The target was a bacterial acyl-CoA thioesterase.

Target sequence: MQNRKLVIQMELPIQAYDIDAMGIVSNLVYVRWFEDLRMEFLNATYSLTEMMKSNITPILMRTEVDYRKPLTIFDKPIGRCWLVESGNSSWEMAFEIKSGDKLYCKGIQKGCFFDLEKKKVTRIPQQLISAIDRLIEP

Starting binder sequence: GEEDDEDDEEDDEDAEEFLSIIRDYVKTATKEQKIEQFNFLQGVLQYYGMDELLEKVKEVFVEALQ

Modelled complex:
Amino acid sequence: MQNRKLVIQMELPIQAYDIDAMGIVSNLVYVRWFEDLRMEFLNATYSLTEMMKSNITPILMRTEVDYRKPLTIFDKPIGRCWLVESGNSSWEMAFEIKSGDKLYCKGIQKGCFFDLEKKKVTRIPQQLISAIDRLIEP
Amino acid sequence: GEEDDEDDEEDDEDAEEFLSIIRDYVKTATKEQKIEQFNFLQGVLQYYGMDELLEKVKEVFVEALQ
């Protein structure tokens, strides 16, 4: 059995308002891009709106960002994210932002799932696990 | 009953994974950072009404601030 992972990839267009006074992409924009990528991952697997029908939501607990190279308005970066590890109720997602061969930023997000009706930490939704498994099958 | 016992063990395991993420952060945090993180977590957990989890979080920070 091969150890495959679902990788979600998207173009990250740079807007003029993403650029700070120094002419490079603001550090805050990279964190927003991680959120965009994570939402794209969920939309491909088990969307936030579908989870909320069952009163379950992912809770982001940590974001770690490693800024490697600055981006400018002329760059056309590609973002990638994938699930690195999951426990019963916890998750860790990795992020990369590249343009061509060059790595501009990488990151990690960690969190859990809450059941907002029962007021507790809850297991990763089976619908999410099943969708990931289905999408990585040959 | 026995049904309640199994559910309690799953709840404890799930909560422990949440607490483990916090413990990993506080291992290298300064006293000031621990206090700031606790205040933030308290606010979030109170907002969601997660009273039992908040008590467990308090125990983690009492231990970490010794």
């Amino acid at each position: 059995m091969q150890n495959r992972k679902l990788v979600i990839q998207m173009e990250l267009p740079i807007q003029a308002y993403d650029i700070d006074a120094m002419g490079i992409v603001s550090n805050l924009v990279y964190v927003r891009w991680f959120e965009d990528l994570r939402m794209e991952f969920l939309n491909a697997t088990y969307s936030l709106t579908e989870m909320m029908k069952s009163n379950i939501t992912p809770i982001l607990m940590r974001t770690e960002v490693d800024y490697r190279k600055p981006l400018t308005i002329f760059d056309k970066p590609i973002g990638r994210c994938w699930l690195v590890e999951s426990g019963n109720s916890s998750w860790e997602m990795a992020f990369e932002i590249k343009s061509g061969d060059k790595l501009y930023c990488k990151g990690i997000q960690k969190g859990c799932f809450f059941d907002l009706e029962k007021k507790k930490v809850t297991r990763i939704p089976q619908q999410l696990i099943s969708a990931i498994d289905r999408l990585i099958e040959p | 009953g026995e049904e309640d016992d199994e559910d309690d063990e799953e709840d404890d395991e799930d909560a422990e994974e949440f607490l483990s993420i916090i413990r990993d952060y506080v291992k290298t945090a300064t006293k000031e950072q621990k206090i700031e993180q606790f205040n933030f977590l308290q606010g979030v957990l109170q907002y969601y009404g997660m009273d039992e989890l908040l008590e467990k979080v308090k125990e983690v920070f009492v231990e970490a601030l010794q």

All structures and binding effects described here were computed, not measured.

## Step 1: D11E, E17V

The binder mutations D11E and E17V gave a large predicted loss. In the first helix, E17 had hydrogen-bonded to the backbone of target N88, S89 and S90, whereas valine, which has no polar side-chain atoms, merely rested against S90. E11 preserved the salt bridge to target K120, making position 17 the likelier cause.

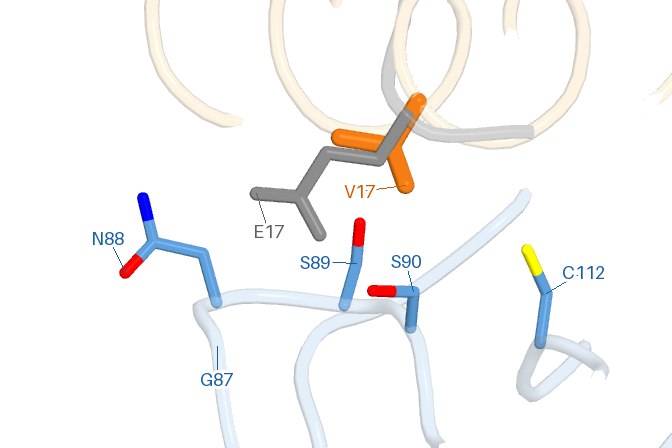
E17V beside target G87–S90 and C112, with the old side chain gray, the new one orange and target residues blue. Throughout, dashed lines are the polar contacts of just the one model drawn; some don't hold up in repeat predictions, and the text doesn't count them.

## Step 2: D14E, A15E, L53R

With D14E, A15E and L53R, computed binding went down sharply. Binder E14 kept the aspartate's contacts and E15 made no steady ones, but the salt bridge from binder E13 to target R123 disappeared. In the third helix, L53 had lain against target F114 and V121; arginine only grazed K119–V121, probably a poor exchange for hydrophobic packing.

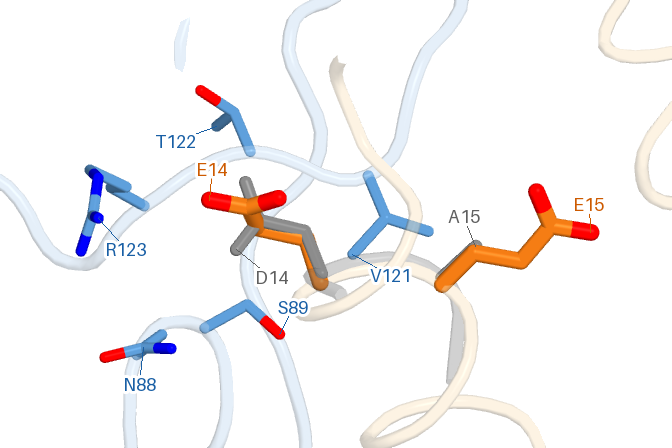
D14E and A15E near target N88, S89 and V121–R123.

## Step 3: E13S, E17H, M50Y

Combining E13S, E17H and M50Y made the design much less likely to bind, by the model. No reliable placement emerged, so the new contacts were unknown. The mutations removed the carboxylates that had engaged target R123 and the N88–S90 segment, along with a loop methionine that had covered target F114, K119 and K120.

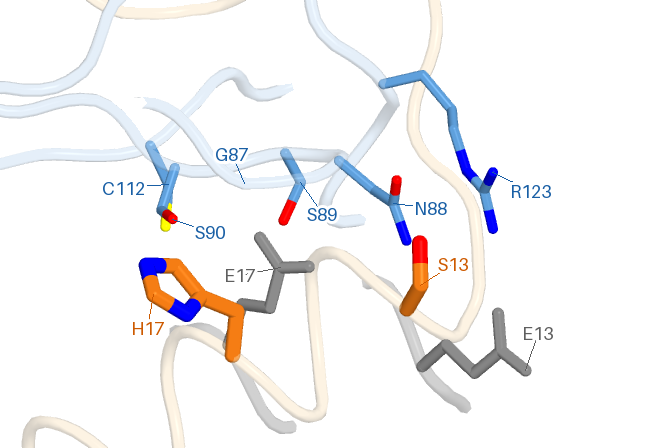
E17H and E13S, laid onto the parent's pose, with target G87–S90, C112 and R123.

## Step 4: E10D, L45S

The variant carrying E10D and L45S was far inferior by the score. Binder D10 formed a salt bridge to target R123, while D14 lost its own. In the second helix, the small, polar S45 gave up the leucine's contact with target F114, plausibly weakening the hydrophobic part of the interface.

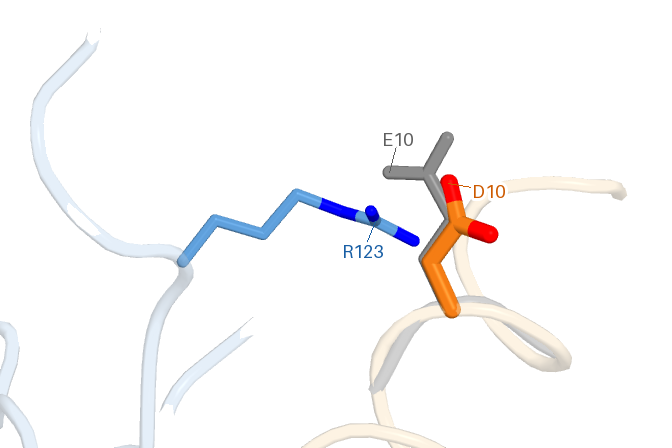
E10D next to target R123.

## Step 5: E13D, I21F, Y25F

A large predicted loss followed E13D, I21F and Y25F. In the parent sequence, E13 had paired with target R123, I21 had touched target M61 and G111, and Y25 had lain against target R62. A rigid ring at position 21 may have crowded the target strands, but the variant's pose was too uncertain to tell.

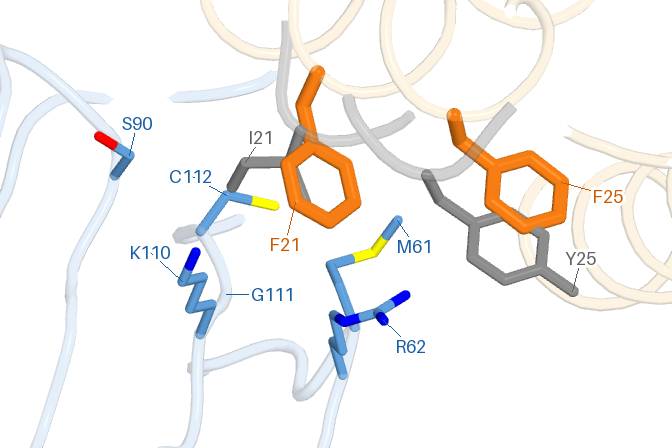
I21F and Y25F with target M61, R62, S90 and K110–C112.

## Step 6: D14K, V62A

D14K with V62A was expected to give a weaker binder. Lysine kept the backbone hydrogen bond to target S89 but placed a positive charge beside target R123, which lost its salt bridges to binder positions 13 and 14. Repulsion may have contributed. Binder position 62 had no steady target contact in either form.

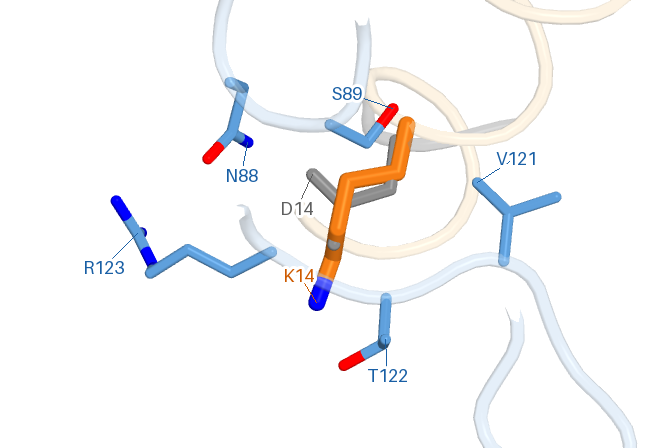
D14K among target N88, S89 and V121–R123.

## Step 7: D14E, L53F

Computed binding went down with D14E and L53F. Binder E14 again retained the salt bridge to target R123, although E10 and E13 lost contact with that arginine. F53 touched target V121 but no longer F114, and binder Y48 lost its backbone hydrogen bond to target K119, suggesting that the larger ring fitted less well than leucine.

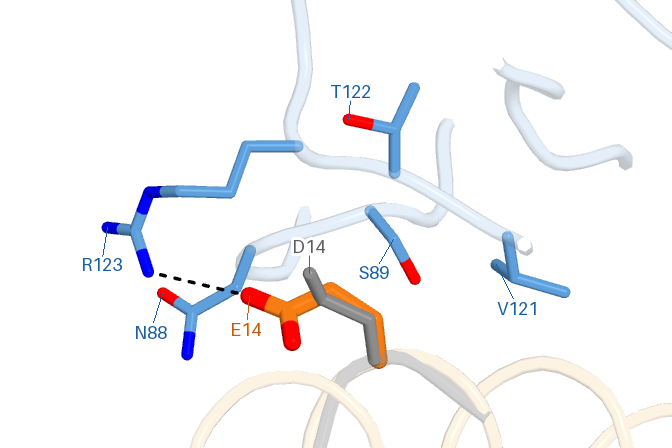
D14E facing target N88, S89 and V121–R123.

## Step 8: D14L, Y25I

D14L and Y25I produced a predicted gain, and this variant became the parent sequence. Binder L14 lay against target N88, S89, T122 and R123, keeping the backbone hydrogen bond to S89. The salt bridges from positions 13 and 14 to R123 were lost, but binder E10 formed one. I25 contacted target R62, as tyrosine had. Nonpolar packing at position 14 may have helped, although neither mutation was tested alone.

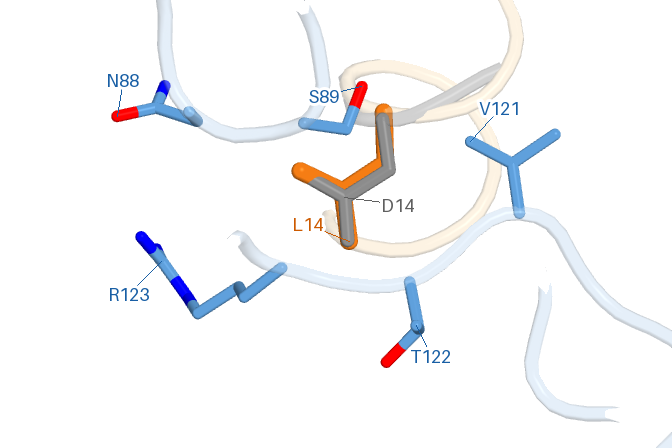
D14L with target N88, S89 and V121–R123.

## Step 9: L14A, E17T, M50A

The design with L14A, E17T and M50A was expected to be a much weaker binder. It could not be placed with confidence. All three side chains had been shortened, presumably sacrificing L14's packing near target T122, E17's hydrogen bonds to the target's N88–S90 segment and M50's cover of target F114.

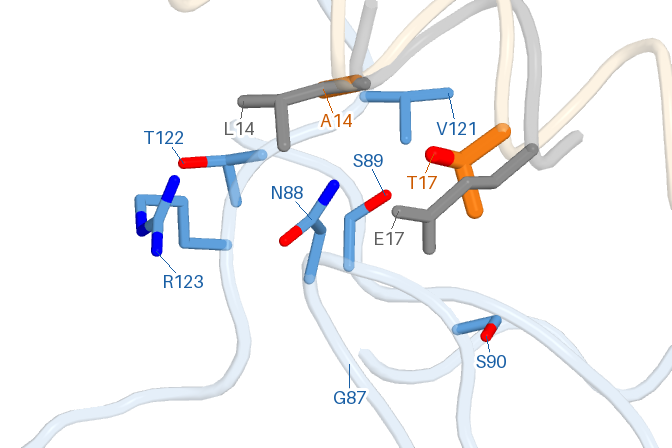
E17T and L14A near target G87–S90 and V121–R123.

## Step 10: L14Q, I25Y, Y48F

L14Q, I25Y and Y48F together were far inferior by the score. Binder Q14 gained contact with target V121 but left N88 and R123. Y25 still touched target R62, and F48 kept the tyrosine's contacts while adding target I59. These modest shifts did not clearly explain so large a loss.

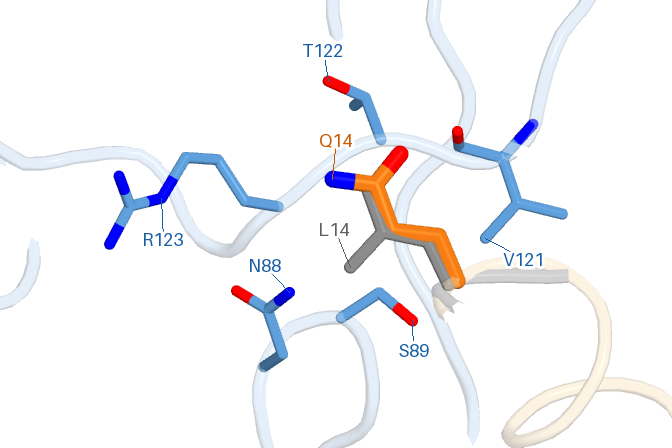
L14Q beside target N88, S89 and V121–R123.

## Step 11: E10L, A15G, F18I

After E10L, A15G and F18I, binding was much less likely, by the model. No dependable pose was obtained. Leucine could not replace E10's salt bridge to target R123, and glycine tends to destabilize helices. Isoleucine probably could not span target M61, C112, F114 and V121 as the F18 ring had.

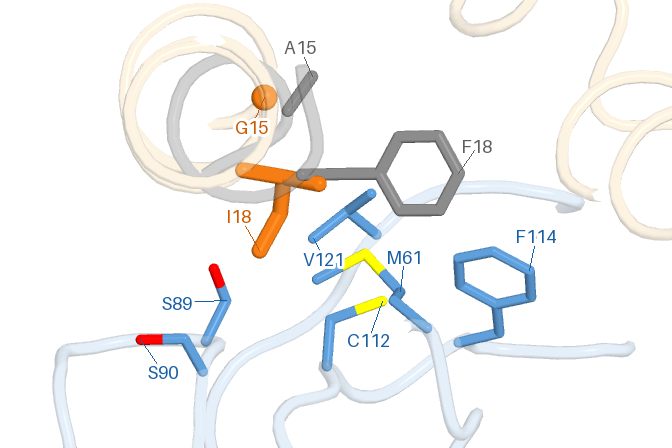
F18I and A15G with target M61, S89, S90, C112, F114 and V121.

## Step 12: D11E, E17L, I22V

Computed binding fell steeply with D11E, E17L and I22V. The variant's position on the target remained unresolved. Like valine in step 1, L17 lacked a group able to hydrogen-bond to the target's N88–S90 segment. The other mutations lengthened the binder's partner for target K120 and trimmed a side chain that had touched target M61.

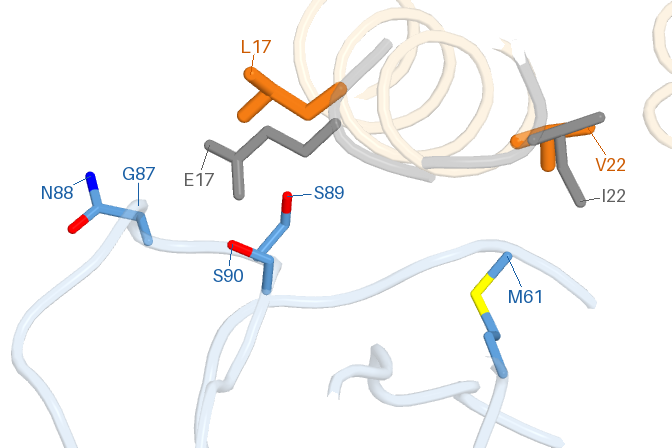
E17L and I22V near target M61 and G87–S90.

## Step 13: E10D, I22W

E10D and I22W left computed binding essentially unchanged, and the parent sequence was retained. Binder D10 maintained the salt bridge to target R123, while W22 only brushed target M61, where isoleucine had rested. The apparent tolerance of E10D pointed toward L45S as the cause of the loss in step 4, although the parent sequence differed.

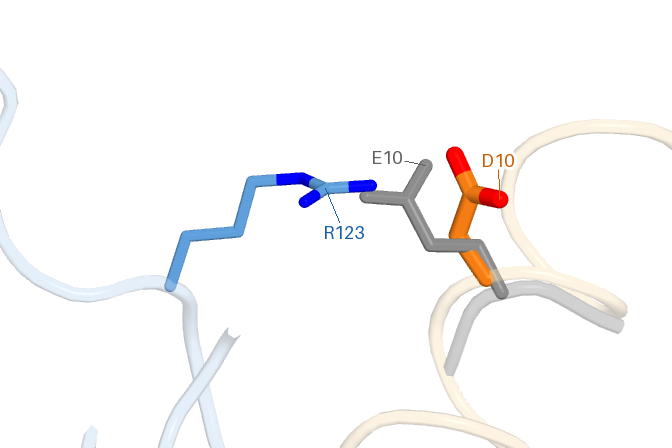
E10D alongside target R123.

## Step 14: E17K, F18T

E17K and F18T brought a large predicted loss. The model found no convincing binding arrangement. Lysine could not accept hydrogen bonds from the target backbone at N88–S90 as E17 had, and threonine offered little surface to the hydrophobic patch around target M61 and F114. Either could have accounted for the result.

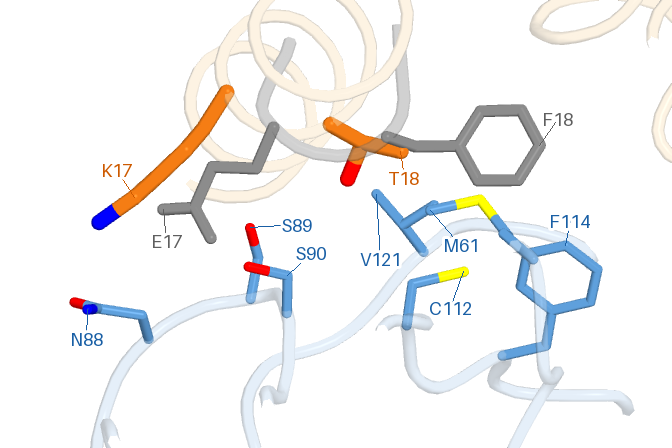
E17K and F18T with target M61, N88–S90, C112, F114 and V121.

## Step 15: D11L, L14F, G49D

The combination of D11L, L14F and G49D was inferior by the score. Binder L11 still touched target K120 but could not form the aspartate's salt bridge. F14 kept the leucine's contacts and added target V121, while D49, in a binder loop, moved against target K119. The missing charge pair or the loss of a flexible glycine may have outweighed the added packing.

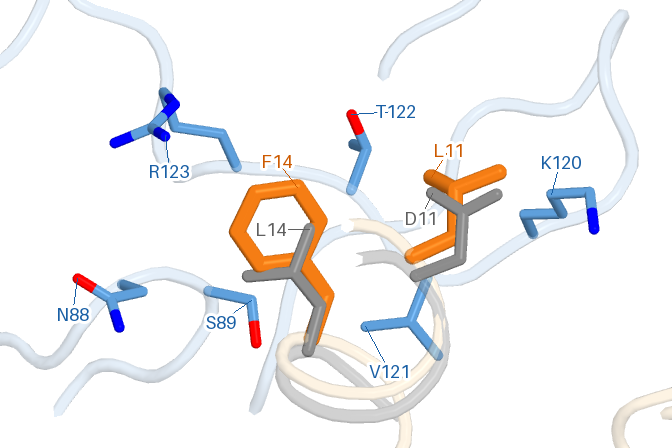
L14F and D11L near target N88, S89 and K120–R123.

## Step 16: I21M, Q37L, V44F

With I21M, Q37L and V44F, the design was expected to be a stronger binder, and it became the parent sequence. Binder M21 kept target M61 and G111 and also reached K110. Two second-helix positions previously without steady contacts joined the interface: L37 met target M61, and F44 met target I59, F114 and L116. Binder F40 also gained target I59, while L45 left F114, and L14 and E17 lost hydrogen bonds involving the backbone at target S89 and S90, respectively. Broader hydrophobic coverage probably drove the gain, though no mutation was isolated.

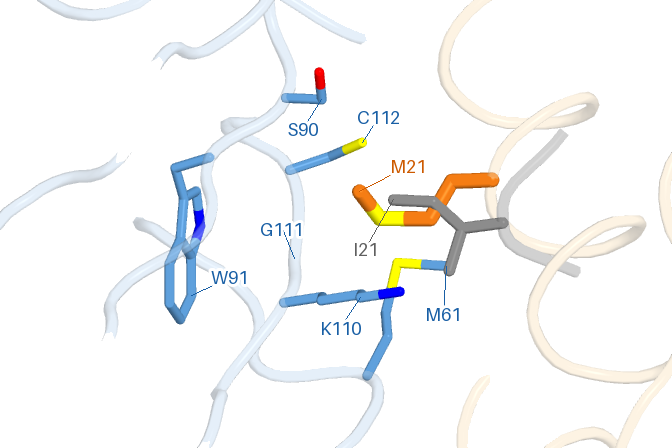
I21M with target M61, S90, W91 and K110–C112.

## Step 17: F18V, M21I

F18V and M21I sent computed binding far down. Binder V18 still touched target M61, C112 and V121 but no longer F114, and I21 exchanged target K110 and G111 for S90. The contacts of L14, E17 and L45 lost in step 16 returned, evidently without compensating. The smaller side chain at position 18 probably left the hydrophobic patch underfilled.

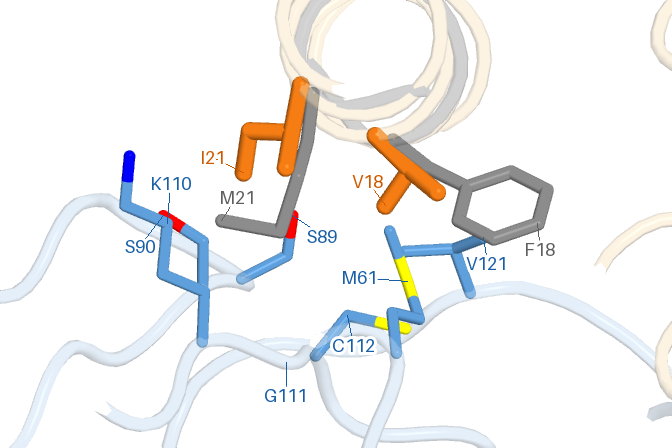
F18V and M21I with target M61, S89, S90, K110–C112 and V121.

## Final design and target preferences

The best design came from step 16 and carried D14L, I21M, Y25I, Q37L and V44F. It had a confidently modelled interface and was far superior to the starting design by the score.

Final binder sequence: GEEDDEDDEEDDELAEEFLSMIRDIVKTATKEQKIELFNFLQGFLQYYGMDELLEKVKEVFVEALQ

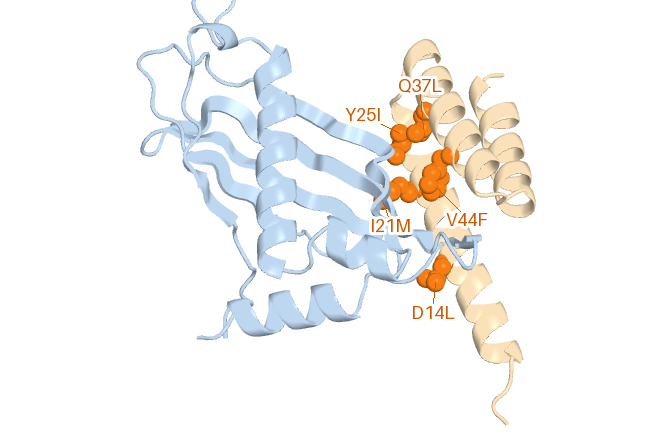
The final complex, with the target pale blue, the binder pale orange and the side chains that differ from the start as orange spheres.

Because mutations were always combined, preferences at single positions remained inferences. The predictions favored broad hydrophobic coverage of target I59, M61, C112, F114 and L116, provided by aromatic residues at binder positions 18, 40, 44 and 48 and by M21, L37, M50 and L53. Binder I25 and T28 engaged target R62, whereas position 22 appeared more permissive.

Among the polar contacts, the predictions favored glutamate at binder position 17 to hydrogen-bond with the target's N88–S90 segment, and acidic residues at positions 10 and 11 to pair with target R123 and K120. Position 14 did not need a charge, and leucine was present in both improved designs.

The changes to avoid, by the model, were chiefly replacing E17 or shrinking F18, each of which always accompanied a large predicted loss. Polar residues at binder positions 45 and 53, near target F114, and removal of the acids at positions 10 and 11 also appeared only in designs predicted to bind more weakly.